Client: The site on this oxidoreductase molybdopterin binding protein mixes greasy leucines, valines and prolines with a run of glutamates. How does a binder cover the nonpolar part while keeping those acids paired or in water? I have a 71-residue helical minibinder.

Target sequence: MADGDLRVPSLSSSIRLVGEETTTVDGDSLASLPLQERECEIVCATGDRYTETWYGVPVLELLERASVPPETTHLLVVSGDGYRACVAVETALEGLLALGKNGRPLADASDYETRFVAVGADGPRTVKDVGRIEAMTLEPGEDPEAYELGVESAPESESEPVSTPTAEAPSPDDAA

Starting binder: NMTEQEKKLEFAYKFLFSLSIRILARNGLLTEENLKELEEFFKELRKDPSVKDMYDVFIRVKRFLERVISR

Consultant: Its first helix sets Phe11 and Phe15 against the target's nonpolar patch around Leu63, while its Lys8 and Arg26 pair with target Glu61 and Glu90. Its third helix runs past target Pro70 toward Pro140. All structures and binding effects we discuss are computed, not measured.

Client: What does R26E/F64G do?

Consultant: The modelled interaction stays about the same, so the starting design remains the current lead. Binder position 26 gives up its salt bridge to target Glu90. Phe64 lay against target Glu71, Thr73 and Thr137, whereas glycine only grazes Pro140. The binder's Arg22 also trades its backbone hydrogen bonds for contact with target Thr73. Neither original side chain seems essential here.

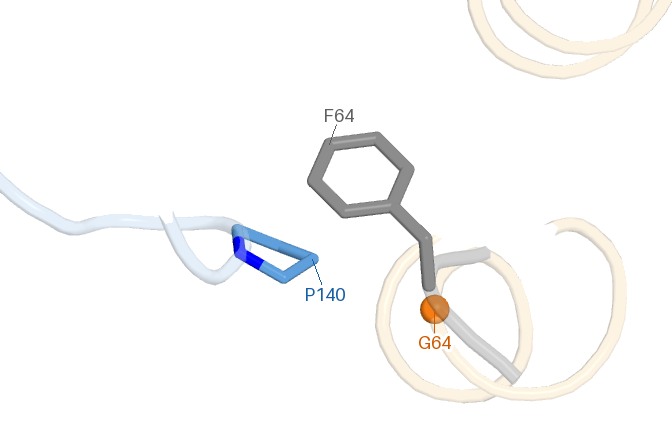
F64G near target Pro140, with the old binder laid onto the new pose, the old side chain gray, the new one orange and target residues blue. Throughout, dashed lines are the polar contacts of just the one model drawn; a bond that most other predictions lack is treated as absent in the text.

Client: And F11Y/F15M, both in the first helix?

Consultant: That is a predicted loss, and it is dropped. The binder's Phe11 covered target Leu60, Leu63, Glu64 and Ser67, and Phe15 nestled among Leu63, Pro69, Pro70, Thr72, Val89 and Leu93. The variant cannot be placed reliably. An added hydroxyl or a flexible chain replacing a flat ring could each disturb that fit.

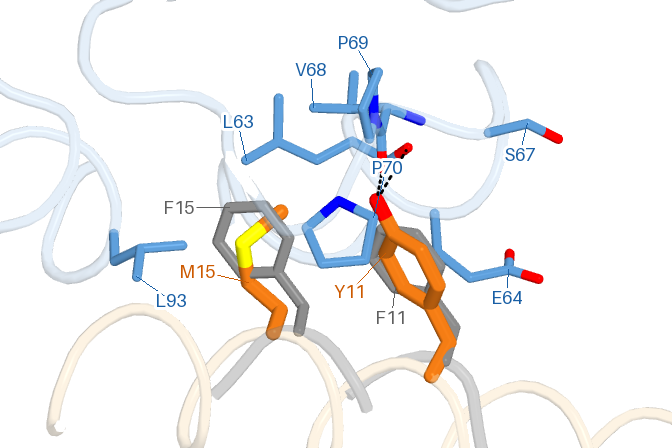
F11Y/F15M with target Leu63, Glu64, Ser67, Pro70 and Leu93.

Client: How about P49E/V68I?

Consultant: This is a predicted gain and becomes the current lead. Binder loop position 49 has no lasting target contact before or after. Its Val68 touched target Glu139 and Pro140, while isoleucine merely brushes Pro140. Elsewhere, binder Val61 now meets target Pro70, and Phe64 meets Pro140. The third helix may settle better, but neither edit can be credited alone.

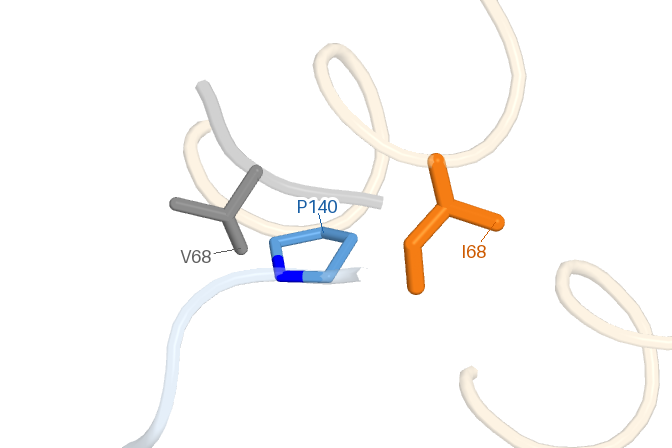
V68I near target Pro140, with the old binder laid onto the new pose.

Client: What happens with F11I/R67M?

Consultant: The modelled interaction gets much weaker, so the lead stands. No dependable pose emerges. Branched isoleucine probably cannot span the surface that binder Phe11 covered, from target Leu60 to Val68, and methionine cannot replace binder Arg67's salt bridge with target Glu139. Either could matter.

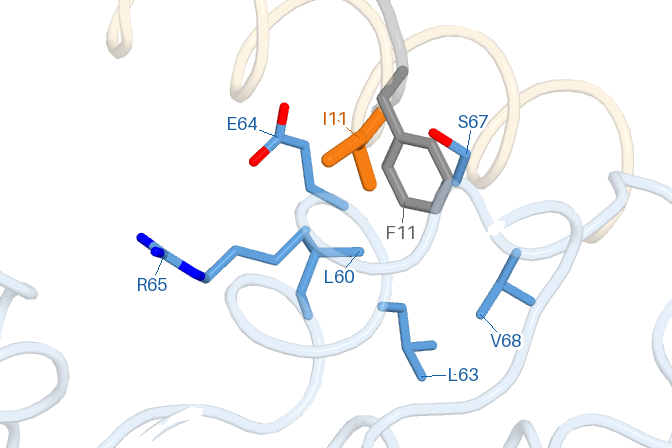
F11I laid onto the earlier design's pose, with target Leu60, Leu63, Glu64 and Val68.

Client: Does S18I/R60L change things?

Consultant: It is expected to hurt badly and is set aside. Binder Ser18 hydrogen-bonded to the backbone of target Pro70, and binder Arg60 paired with target Glu20 and Glu71. The new arrangement is uncertain, but both replacements are purely nonpolar and might leave those oxygens without partners.

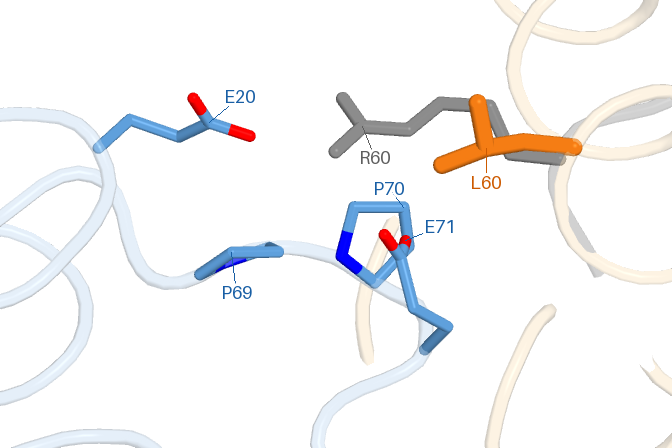
R60L laid onto the earlier design's pose, with target Glu20, Pro70 and Glu71.

Client: What about R22L/V61A?

Consultant: The pair is computed to be strongly unfavorable, and the lead is unchanged. The binder's Arg22 donated hydrogen bonds to the backbone of target Pro70 and Thr72, which a leucine side chain cannot do. Alanine also shortens binder Val61, which rested on Pro70. Without a trustworthy pose, a loosened grip on this target loop is only an inference.

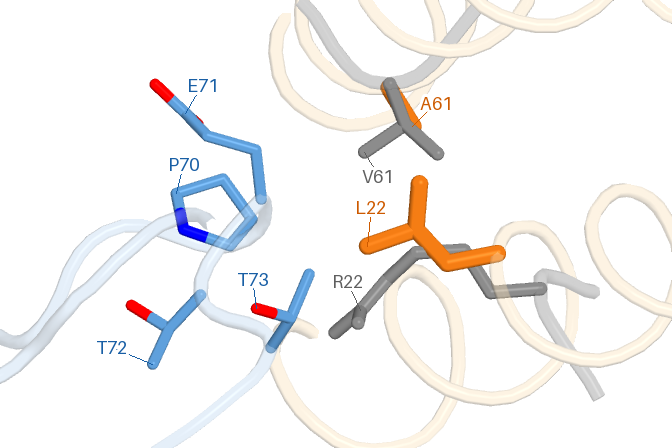
R22L/V61A with target Pro70, Glu71, Thr72 and Thr73.

Client: How does F15Y/F64L fare?

Consultant: It brings a large predicted loss and is not kept. Binder Phe15 sat in the target's nonpolar hollow, and Phe64 lay along target Thr73, Thr137 and Pro140. The variant finds no clear placement. Burying a hydroxyl can be costly, and leucine changes the third helix's surface, though the earlier glycine variant cautions against calling Phe64 indispensable.

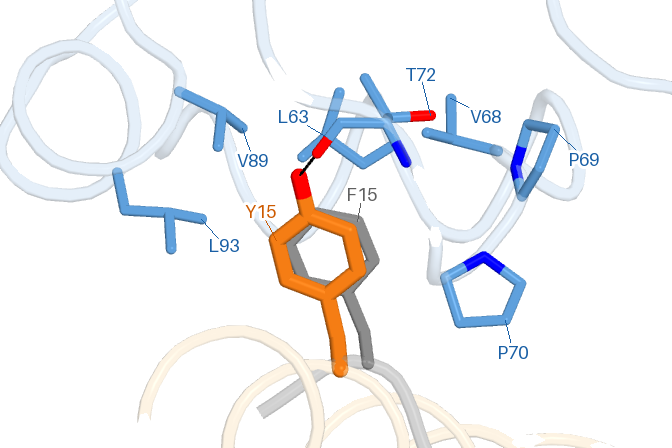
F15Y with target Leu63, Pro70, Thr72, Val89 and Leu93.

Client: And D56E/V57I, in the third helix?

Consultant: The modelled interaction gets weaker, so we keep the current lead. Binder position 56 stays clear of the target, and isoleucine at 57 touches target Pro70 as valine did. However, binder Val61 loses its contact with that proline. The extra bulk may nudge the helix away, although the longer acid could also contribute.

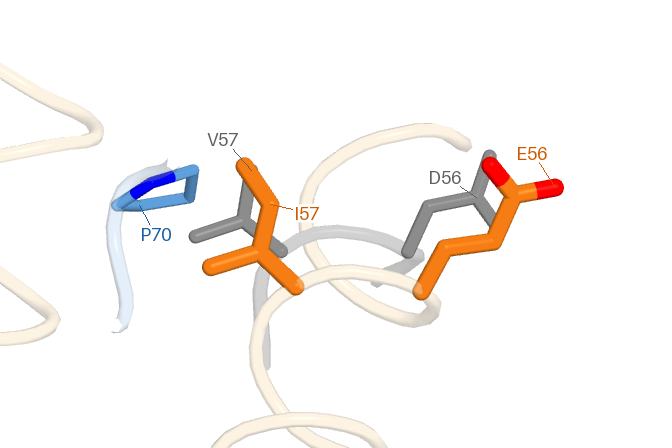
D56E/V57I near target Pro70.

Client: What is the prediction for F15V/R22K?

Consultant: A large loss, with no reliable pose, and the variant is discarded. Valine at binder position 15 would fill far less of the hollow between target Leu63, Pro70 and Val89. Lysine keeps binder Arg22's charge but lacks the broad guanidinium group that reached the backbone of target Pro70 and Thr72. Their separate costs are unknown.

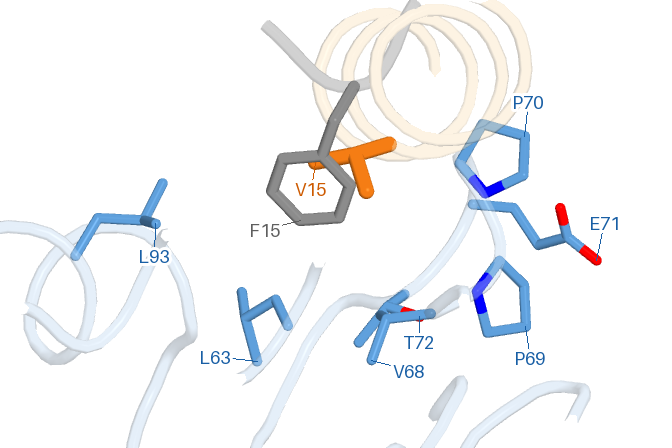
F15V laid onto the earlier design's pose, with target Leu63, Val68, Pro70 and Leu93.

Client: Suppose we take F11E/R60N?

Consultant: That is expected to hurt severely, leaving the lead as it is. The binding geometry is unresolved. Glutamate would put a negative charge where binder Phe11 covered target leucines, right beside target Glu64. Short, neutral asparagine also cannot make binder Arg60's salt bridges to target Glu20 and Glu71.

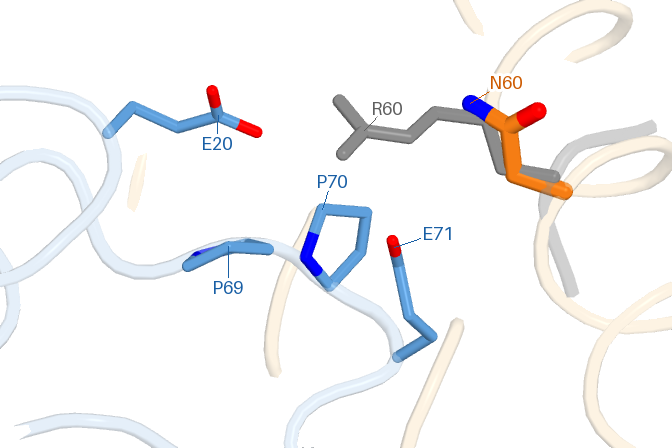
R60N laid onto the earlier design's pose, with target Glu20, Pro70 and Glu71.

Client: Where does K14Y/R22Y come out?

Consultant: It is computed to be very unfavorable and goes no further. Binder Lys14 had no persistent target contact, while Arg22 bonded to the target backbone and lay along Glu71. A rigid tyrosine may be unable to aim its hydroxyl at the same carbonyls. With no convincing pose, harm from the ring at 14 remains possible too.

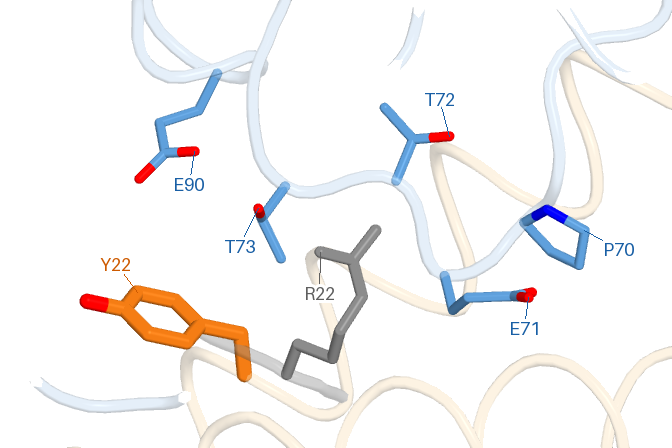
R22Y laid onto the earlier design's pose, with target Pro70, Glu71, Thr72 and Glu90.

Client: And F11Y/I68V?

Consultant: The modelled interaction gets far weaker, and the lead holds. The variant has no settled placement. Binder Ile68 only skimmed target Pro140, and valine simply restores the starting residue, so suspicion falls mainly on binder Tyr11. Its hydroxyl may fit poorly around target Leu60 and Leu63, consistent with the earlier variant carrying it.

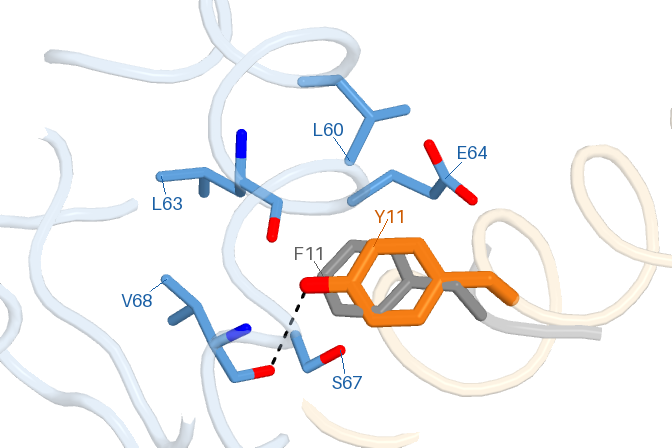
F11Y with target Leu60, Leu63, Glu64, Ser67 and Val68.

Client: What does L30D/E39R give?

Consultant: A large predicted gain, making it the current lead. Neither position, in a binder loop and the second helix, holds a steady target contact before or after. Yet the pose shifts. Binder Leu19 reaches target Val89, and Met54 meets target Leu60 and Glu61. Meanwhile binder Phe15 leaves target Leu93, Val57 leaves Pro70, and Arg60 releases Glu20. The edits may alter how the binder's helices sit together, but direct contacts do not explain the gain.

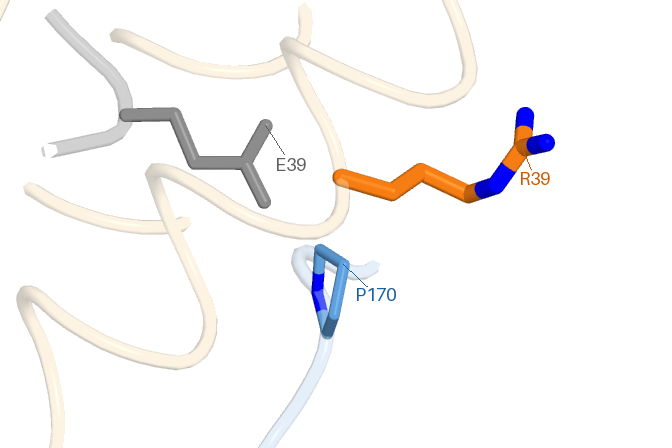
E39R with target Pro170, the old binder laid onto the new pose.

Client: How does K8R/E10Q compare with that?

Consultant: It is predicted to make little difference and is not adopted. Arginine at binder position 8 keeps lysine's salt bridge to target Glu61 and its contact with Glu64, so either base appears to serve. Position 10 stays off the interface. Binder Tyr55 loses a hydrogen bond to target Arg38 without evident cost.

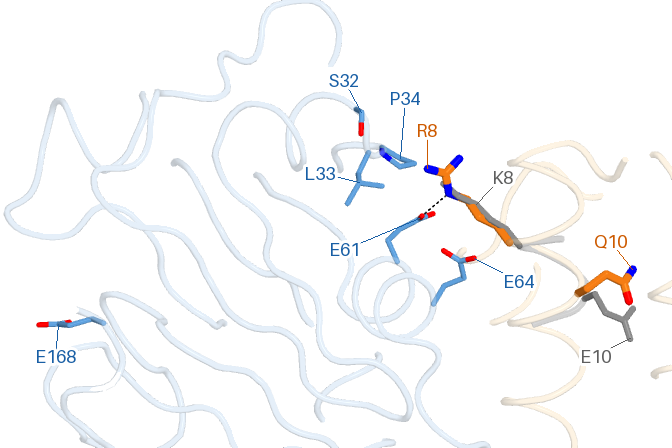
K8R/E10Q with target Pro34, Glu61 and Glu64.

Client: What about E10K/F15Y?

Consultant: The computed outcome is essentially level, so the lead stays. Binder position 10 remains unengaged. Tyr15 keeps most of phenylalanine's contacts, gives up target Pro69 and hydrogen-bonds to the backbone of target Thr72. Binder Lys14 and Ile23 pick up target Pro70 and Glu90, while Phe11 slips off Leu60. The hydroxyl has a partner here, so the earlier F15Y/F64L loss may reflect the older pose or the accompanying edit.

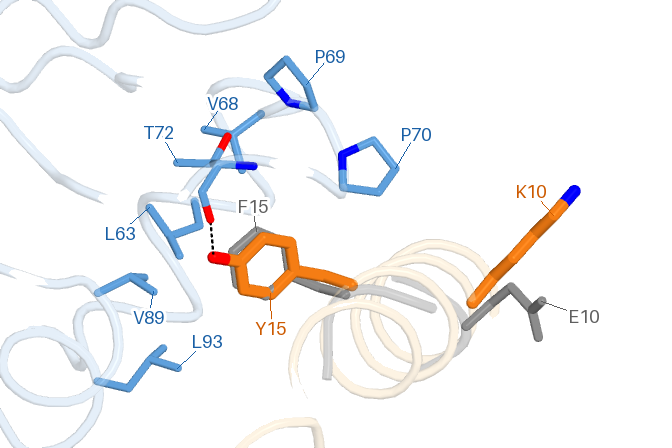
E10K/F15Y with target Leu63, Pro70, Thr72 and Val89.

Client: And R22Q/R26K?

Consultant: Predicted binding is roughly unchanged, and the lead is retained. Binder Gln22 keeps arginine's hydrogen bond to the backbone of target Thr72, though not its contacts with Pro70 and Glu71. Binder Lys26 preserves the salt bridge to target Glu90. Binder Phe11, Leu19 and Tyr55 shed their links to target Leu60, Val89 and Arg38, respectively. In this pose, a well-placed donor at 22 seems sufficient without a charge.

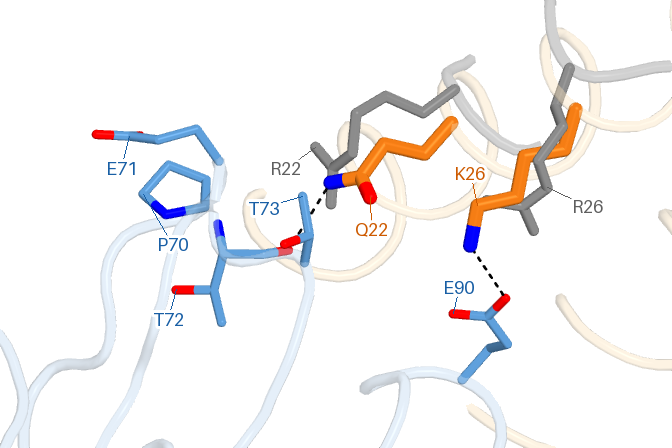
R22Q/R26K with target Pro70, Glu71, Thr72 and Glu90.

Client: Which design is best overall?

Consultant: The one carrying L30D/E39R/P49E/V68I. It shows a large predicted gain over the start, with a confidently modelled interface.

Final binder: NMTEQEKKLEFAYKFLFSLSIRILARNGLDTEENLKELREFFKELRKDESVKDMYDVFIRVKRFLERIISR

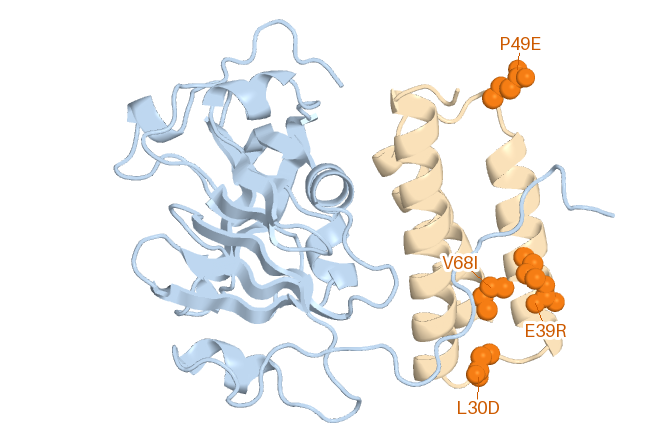
The whole final complex, with the target pale blue, the binder pale orange and side chains that differ from the start as orange spheres.

Client: So what does this target want from a binder?

Consultant: The predictions favor a nonpolar center with polar partners around it. They favor phenylalanine at binder position 11, over target Leu60 and Leu63, and an aromatic ring at 15, between target Leu63, Pro70 and Val89, with Leu19 alongside. Tyrosine at 15 is tolerated in the final pose. The target's loop backbone at Pro70 and Thr72 takes hydrogen bonds from binder Ser18 and from arginine or glutamine at 22. Lysine or arginine at binder positions 8 and 26 suits target Glu61 and Glu90, though the latter pairing looked dispensable at the start.

In the final pose, the binder's third helix adds Met54 against target Leu60, Tyr55 against Gln36 and Arg38, Phe58 against Leu93, and Lys62 paired with Glu94. None of these was varied.

The predictions discourage replacing binder Phe11, putting nonaromatic residues at 15, or swapping the loop's hydrogen-bond donors for hydrophobic side chains, although each warning rests on paired edits. They also favor exploring beyond the contact surface, since the largest computed gain comes from positions with no steady hold on the target.